Researcher: The target is a DUF3788 domain-containing protein from Bacillota, possibly one domain of it: MMVNELNQEELESIIGKKKTKLFKKLNSQIHRFYQLDELWCTGGKNWDYEYKIKSKSKSFCSFLFKENVLGFMIIFGKDERVSVEEKRLQFSKEILEKYDNASTFHDGKWVLFEINSDNLNDQFLKLLEIKRKPNVK

The starting nanobody, numbered sequentially along the chain: DVQLVESGGGVVQPGGSLRLSCVASGYLSSKTSNGWYRQAPGKEREKVAHISFKGNTNYADSAKGRFTISRDESKNTVYLQMNSLRPEDTAAYYCRAFDATTGITYWGQGTLVTVSS

Predicted complex (target, then binder):
């Protein structure tokens, strides 16, 4: 269900100031390279809110919000999973552990990361490049 | 138009308890979250407690274990139960509602809590 954009005060009330800054930093990096549609929704069973970034009606990535937790979700389709296997050496152990342990459903492999720092932001951007090439700066 | 009205503030001794109430008038969607904030003289307003529209809660470190936020949807009322009160809890306490369907934030007028002997 669609909702309005969460303002900064509400974000900070849910996940705190540090994770609000981490969300805004990664989201800003994504929008620097990708001009995609975005919308705020109520979350699924385990989340309060979801911020979806979409490429022509298809999921590109999502941010997920619940008490003290900032999630980042990428769903990999069949061809995208083949590309990940071809490029495994480009990814850290932490990325690959989350990827390998994620479940695959009818709409793809749902890989969820919990964001506690910006250390993996470059890795996340490399994963997103599998789904779509970034705009050249 | 939505209005929030706090009540239950007052003067208590250290170690005492108070229960604040915040009654909403007007329409708020089922996607409304609530919070209690406080502001002591000369300080910035700070979050004390938050409850999401799904009922999930979080608390400032200064409030954990002593304060409890709850909601009675049938009465359009949000509560803050404050136990083991300390002089540093002295502040104006404000009720907040955020309606995610509209994106609008509402604040109450505040209720004063004074903890002193």
């Amino acid at each position: 269900m669609m909702v309005n954009e969460l303002n900064q005060e509400e974000l900070e009330s849910i996940i705190g100031k540090k994770k609000t800054k981490l969300f805004k930093k990664l989201n800003s990096q994504i929008h620097r390279f990708y001009q995609l549609d975005e919308l705020w929704c109520t979350g699924g069973k385990n989340w309060d809110y979801e911020y979806k970034i979409k490429s022509k009606s298809k999921s590109f990535c999502s941010f997920l919000f619940k008490e003290n937790v900032l999630g980042f979700m990428i769903i990999f389709g069949k061809d995208e999973r083949v590309s990940v296997e071809e490029k495994r050496l480009q990814f850290s152990k932490e990325i690959l552990e989350k990827y390998d342990n994620a479940s695959t459903f009818h709409d793809g492999k749902w890989v969820l990361f919990e964001i506690n720092s910006d250390n993996l932001n470059d890795q996340f951007l490399k994963l997103l490049e599998i789904k779509r090439k970034p705009n050249v700066k | 138009d939505v209005q929030l009205v706090e009540s239950g503030g007052g003067v208590v001794q250290p170690g005492g308890s108070l229960r604040l109430s915040c009654v909403a008038s007007g329409y708020l969607s089922s996607k409304t979250s609530n919070g209690w904030y406080r502001q002591a003289p000369g300080k910035e307003r700070e979050k004390v407690a938050h409850i999401s529209f799904k009922g999930n809660t979080n608390y400032a470190d200064s409030a954990k274990g002593r304060f409890t936020i709850s909601r009675d949807e049938s009465k359009n009322t949000v509560y803050l139960q404050m136990n083991s009160l300390r002089p540093e809890d002295t502040a104006a306490y404000y009720c907040r509602a955020f309606d995610a369907t509209t994106g609008i934030t509402y604040w109450g007028q505040g209720t004063l809590v004074t903890v002193s002997s």

Modeller: All structures and binding changes here are computed predictions rather than measurements.

Researcher: What do Ala100Ile and Thr101Ala do in the binder's CDR3?

Modeller: They score far below the starting design, our reference, and yield no reliable pose. In the reference, Ala100 rests against target Val3 and Tyr49, and both positions hydrogen-bond through their backbones to target Asn4. Isoleucine may crowd that fit, but the pair doesn't isolate it.

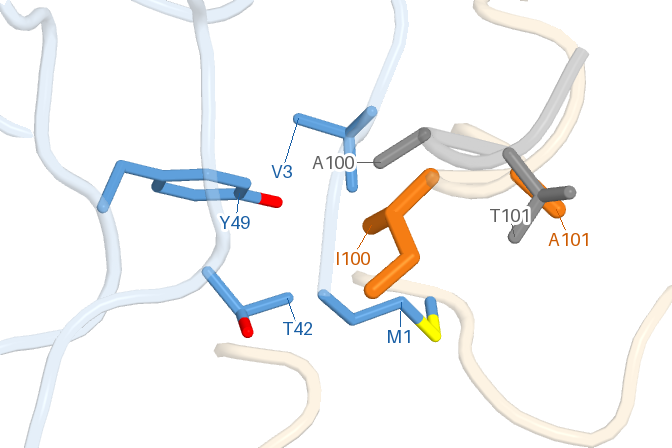
Ala100Ile and Thr101Ala near target Val3 and Tyr49, with old side chains gray, new ones orange and target residues blue. Each close-up shows one of several predicted models, with close polar atoms joined by dashes; some don't hold up in repeat predictions, and the text doesn't count them.

Researcher: And Ser52Thr with Phe53Ser, in CDR2?

Modeller: The modelled interaction gets much weaker, with no dependable placement. Ser52 normally hydrogen-bonds to target Asp48, while Phe53 covers target Thr42, Asp48 and Tyr49. Losing the ring or adding threonine's branch could be responsible.

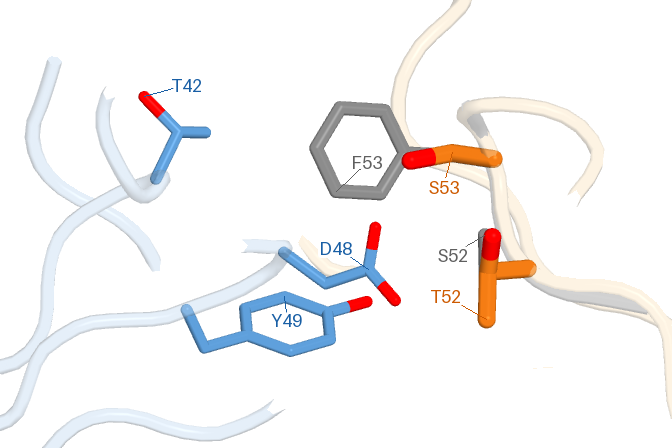
Ser52Thr and Phe53Ser laid onto the reference pose, near target Thr42, Asp48 and Tyr49.

Researcher: What about Ser52Thr with Ser33Tyr, in CDR1?

Modeller: That is predicted to destabilize the complex greatly, leaving the pose uncertain. The reference's Ser33 hydrogen-bonds to target Glu10, where tyrosine may be too large. Ser52Thr, shared with the previous variant, is also a suspect.

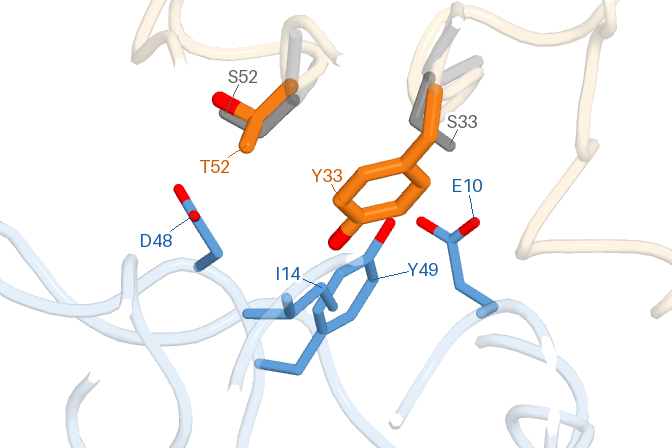
Ser33Tyr and Ser52Thr laid onto the reference pose, near target Glu10 and Asp48.

Researcher: How does Gly103Asp fare in CDR3?

Modeller: It scores far below the reference and has no trustworthy pose. Gly103 only grazes target Asn4, so its value may lie in leaving room or allowing the loop to bend.

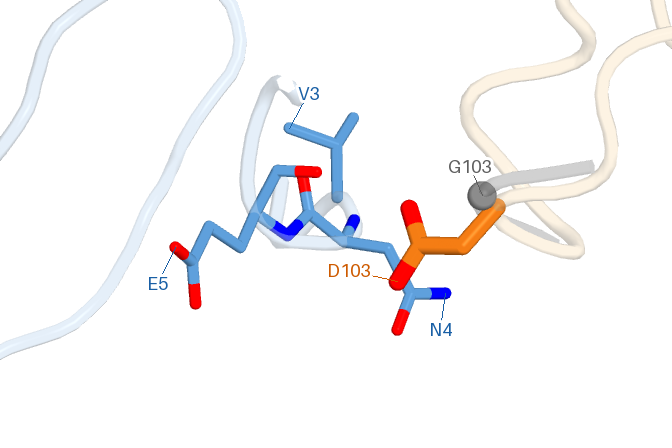
Gly103Asp laid onto the reference pose, near target Val3, Asn4 and Glu5.

Researcher: And Gly103Tyr?

Modeller: Predicted binding again weakens sharply, without a settled pose. Since an acid and an aromatic ring both do this, I suspect space or backbone shape more than charge.

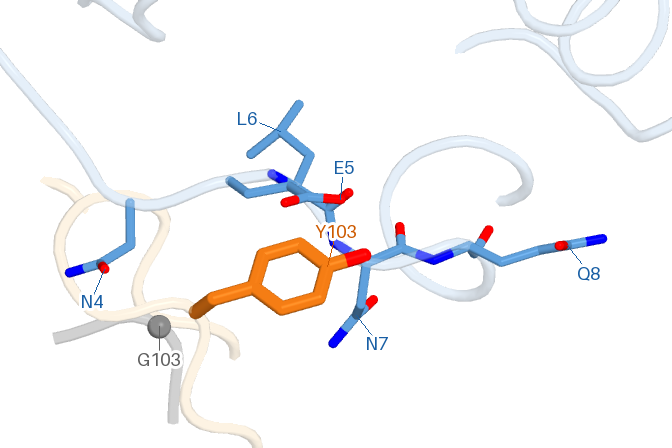
Gly103Tyr laid onto the reference pose, beside target Asn4 through Gln8.

Researcher: What happens with Phe98Tyr and Gly103His, both in CDR3?

Modeller: The modelled interaction gets far weaker, and the placement is unreliable. Phe98 ordinarily lies against target Leu6 and Glu10. An added hydroxyl might fit poorly, but losing the glycine could suffice.

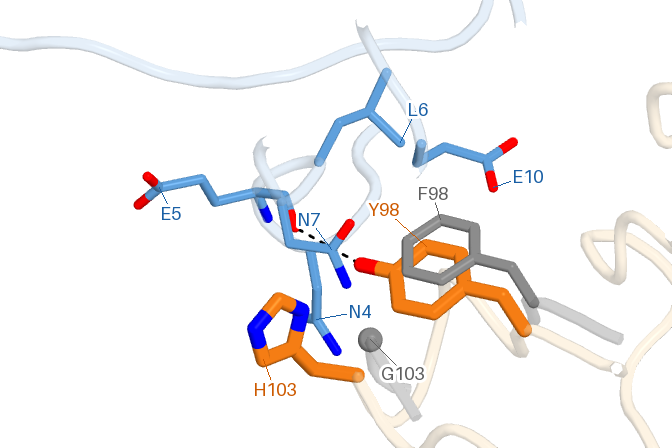
Phe98Tyr and Gly103His near target Asn4, Leu6 and Glu10.

Researcher: And Arg96Lys with Thr101Ala, in the same loop?

Modeller: Together they are predicted to stabilize the complex, becoming the reference. Arg96 forms salt bridges with target Glu9 and Glu10; lysine keeps the one to Glu10 and hydrogen-bonds to target Ser13. Ala101 retains the bond to target Asn4, which needs only backbone. Neither mutation can take sole credit.

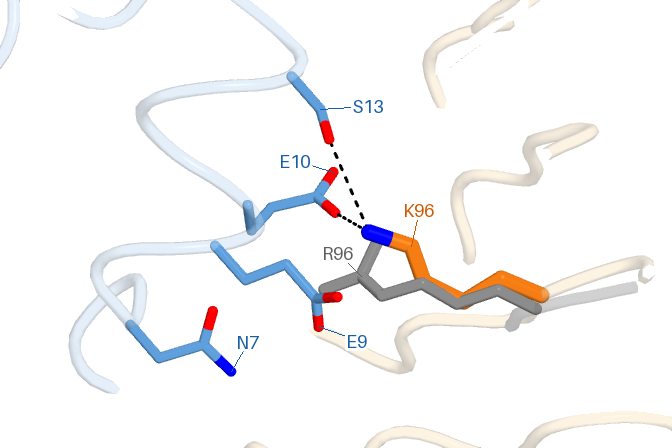
Arg96Lys near target Glu9, Glu10 and Ser13.

Researcher: What does Phe53Leu do in CDR2?

Modeller: It is predicted to weaken binding. Leucine still meets target Asp48 and Tyr49 but loses Thr42, suggesting that the broader ring covers this patch better. Binder Tyr37 and Lys96 also lose their hydrogen bonds to target Ser13, while His50 gains one.

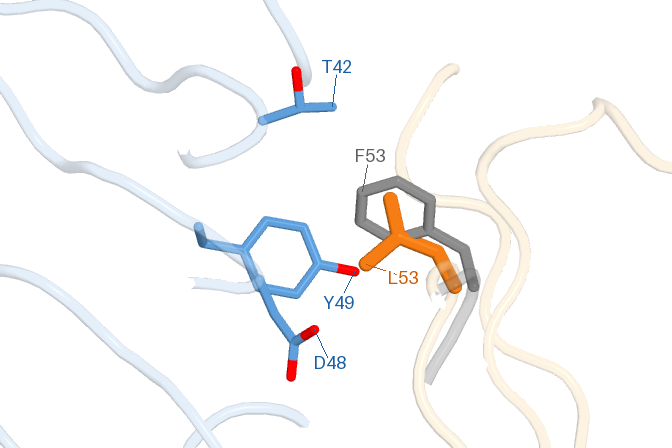
Phe53Leu beside target Thr42, Asp48 and Tyr49.

Researcher: How about Asn56Pro in CDR2 with Ala101Leu in CDR3?

Modeller: They score about level with the reference, which stays. Proline gives up the hydrogen bond to target Asp48 and just brushes Glu67. Leucine keeps the backbone bond to target Asn4 and adds packing against Met1. Elsewhere, binder Ser52 replaces Asn58 against target Glu67, and Tyr37 and Lys96 release target Ser13. Gains and losses may cancel.

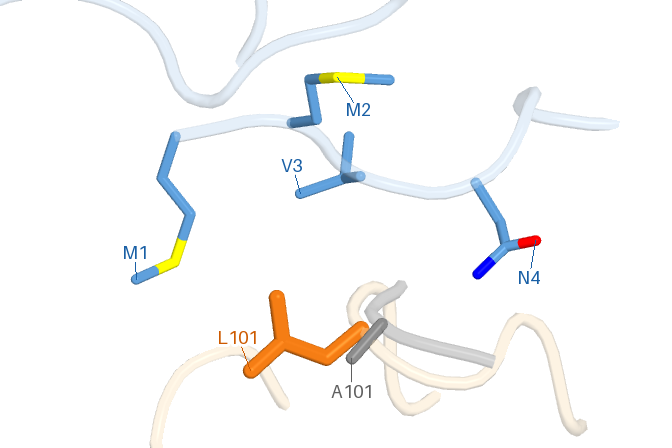
Ala101Leu beside target Met1 through Asn4.

Researcher: And Ala101Ser alone?

Modeller: Predicted binding is essentially unchanged, so alanine stays. The backbone bond to target Asn4 fades to a light touch, apparently at little cost.

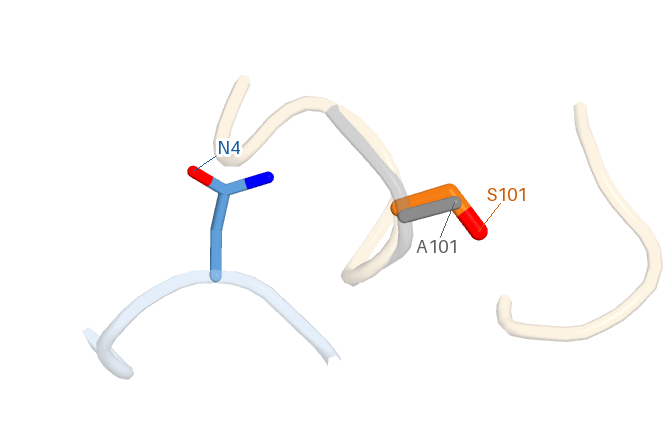
Ala101Ser beside target Asn4.

Researcher: What about His50Asp in CDR2 with Gly103Glu in CDR3?

Modeller: That pair is predicted to destabilize the complex severely, with no credible pose. His50 hydrogen-bonds to target Glu10 and leans on Ser13. Aspartate could repel that glutamate, though replacing Gly103 again confounds the result.

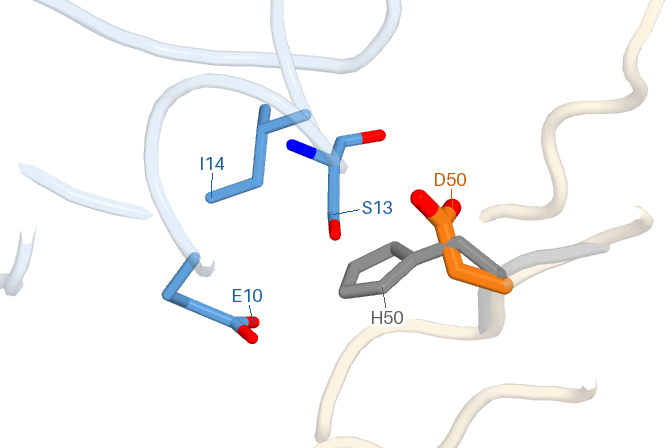
His50Asp laid onto the reference pose, near target Glu10, Ser13 and Ile14.

Researcher: And Thr105His in CDR3?

Modeller: It scores far below the reference, and its pose is uncertain. Threonine hydrogen-bonds to target Asn7; the bulkier ring probably cannot make that bond in the same space.

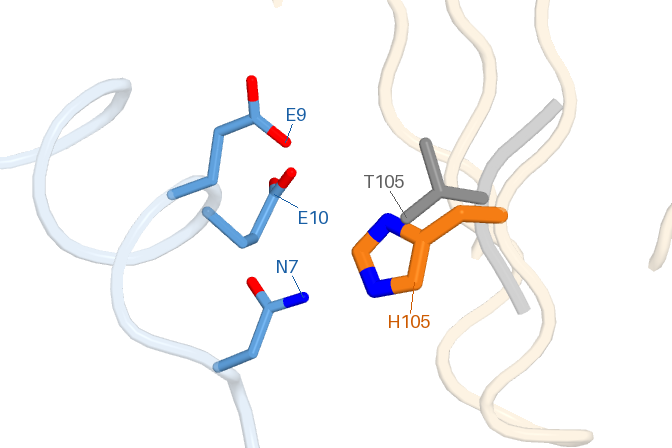
Thr105His near target Asn7, Glu9 and Glu10.

Researcher: What do Asn58Ser in CDR2 and Ala101Gly in CDR3 give?

Modeller: The modelled interaction gets weaker. Asn58 hydrogen-bonds to the backbone of target Ser13 and Ile14, whereas the shorter serine bonds to target Glu67 instead. Gly101 loses the bond to target Asn4. Serine at 101 loses it too without penalty, which points tentatively to position 58, although glycine may also loosen the loop.

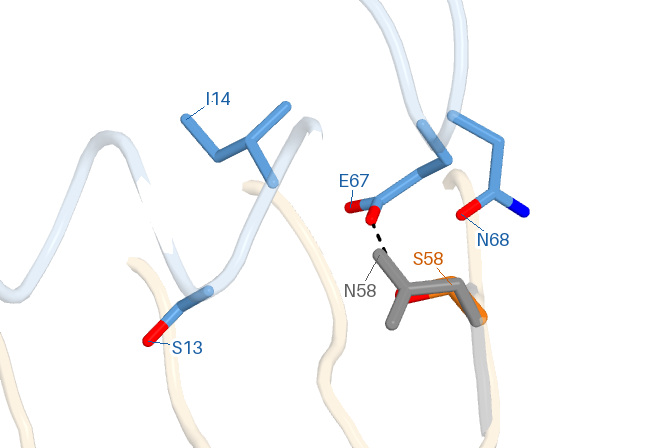
Asn58Ser near target Ser13, Ile14 and Glu67.

Researcher: How does Asn56Arg do in CDR2?

Modeller: It is predicted to strengthen binding and becomes the reference. Where asparagine hydrogen-bonds to target Asp48, arginine forms salt bridges with Asp48 and Glu67, lies against Trp47 and bonds to the backbone of target Lys45. Its length and positive charge seem to suit this acidic patch. Binder Arg45 and Lys96 also gain salt bridges to target Glu9, while Asn58 loses its bond to target Ile14.

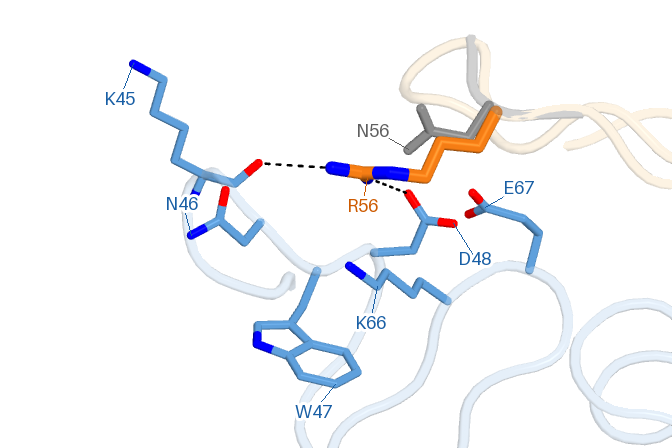
Asn56Arg among target Lys45, Trp47, Asp48 and Glu67.

Researcher: And Asn58Ser with Phe98Met in CDR3?

Modeller: They score far below the new reference. Ser58 preserves asparagine's contacts with target Ser13 and Glu67, while Met98 keeps target Glu10 but loses Leu6. That lost hydrophobic packing is a plausible cause, though neither mutation is isolated.

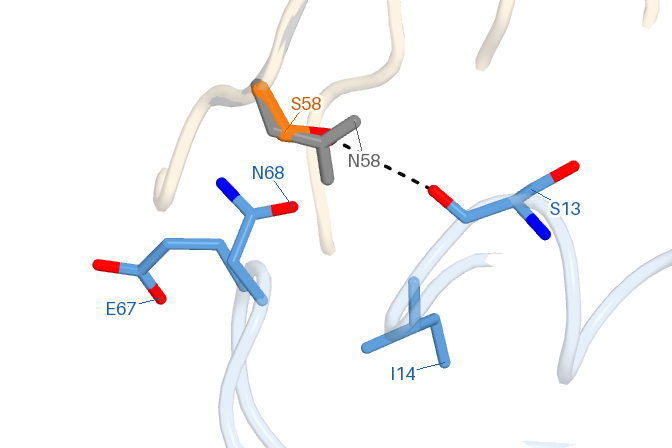
Asn58Ser beside target Ser13, Ile14, Glu67 and Asn68.

Researcher: What about Ile104Thr in CDR3?

Modeller: The modelled interaction stays about the same, and isoleucine remains. Neither side chain makes lasting contact with the target, which probably explains the tolerance.

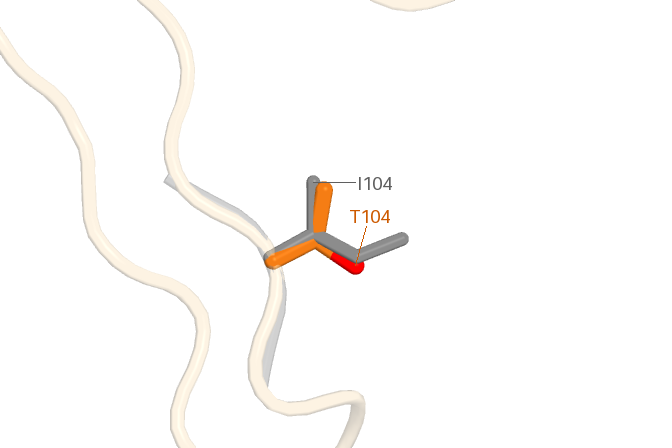
Ile104Thr, with no target residue close enough to be drawn.

Researcher: And Lys31Thr in CDR1 with Lys96Gly in CDR3?

Modeller: These are predicted to stabilize the complex and are carried forward. Lys31 rests on target Thr42, whereas threonine only skims Met1, Val3, Thr42 and Tyr49. Glycine abandons the salt bridges to target Glu9 and Glu10. Binder His50 gains packing against target Glu10, and Phe98 against Asn7. The smaller residues might let their neighbours settle closer, but the contacts don't clearly explain the gain.

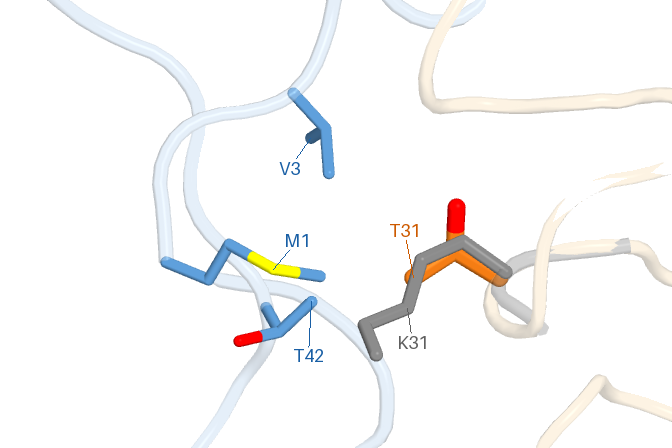
Lys31Thr near target Met1, Val3 and Thr42.

Researcher: Which design is best overall?

Modeller: That one, which scores far above the start and has a confidently predicted interface. It carries Lys31Thr, Asn56Arg, Arg96Gly and Thr101Ala: DVQLVESGGGVVQPGGSLRLSCVASGYLSSTTSNGWYRQAPGKEREKVAHISFKGRTNYADSAKGRFTISRDESKNTVYLQMNSLRPEDTAAYYCGAFDAATGITYWGQGTLVTVSS

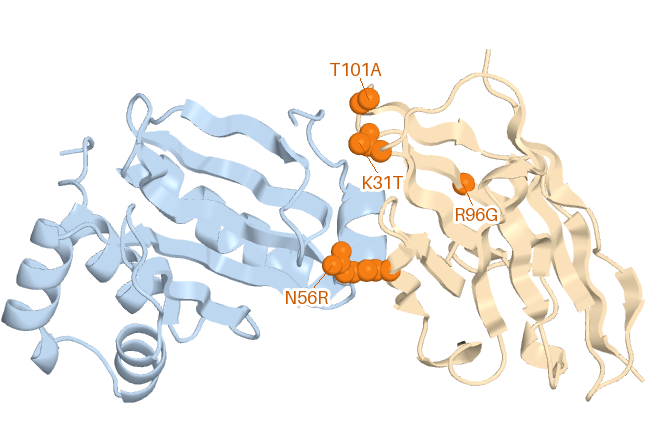
The final complex, with the target pale blue, the binder pale orange and side chains that differ from the start as orange spheres.

Researcher: So what does this target want from a binder?

Modeller: In CDR2, the predictions favor a long, positive arginine at 56, between target Asp48 and Glu67, and phenylalanine at 53 over target Thr42 and Tyr49. Around them, Ser52 bonds to target Asp48, and Lys54 and Asn58 to the target's backbone.

Along the target's N-terminal stretch and helix, they favor keeping Phe98 against Leu6, a small Ala100 against Val3, Thr105 at Asn7, and Ser33 and His50 at Glu10, though of these only Thr105 is tested alone. The binder's framework supports them, with Tyr37 and Lys47 at target Ser13, and Arg45 and Trp107 at target Glu9.

They disfavor replacing Gly103, putting histidine at 105 or shrinking the ring at 53. Positions 101 and 104 look more forgiving, and the salt bridges from 96 appear dispensable, at least alongside Thr31.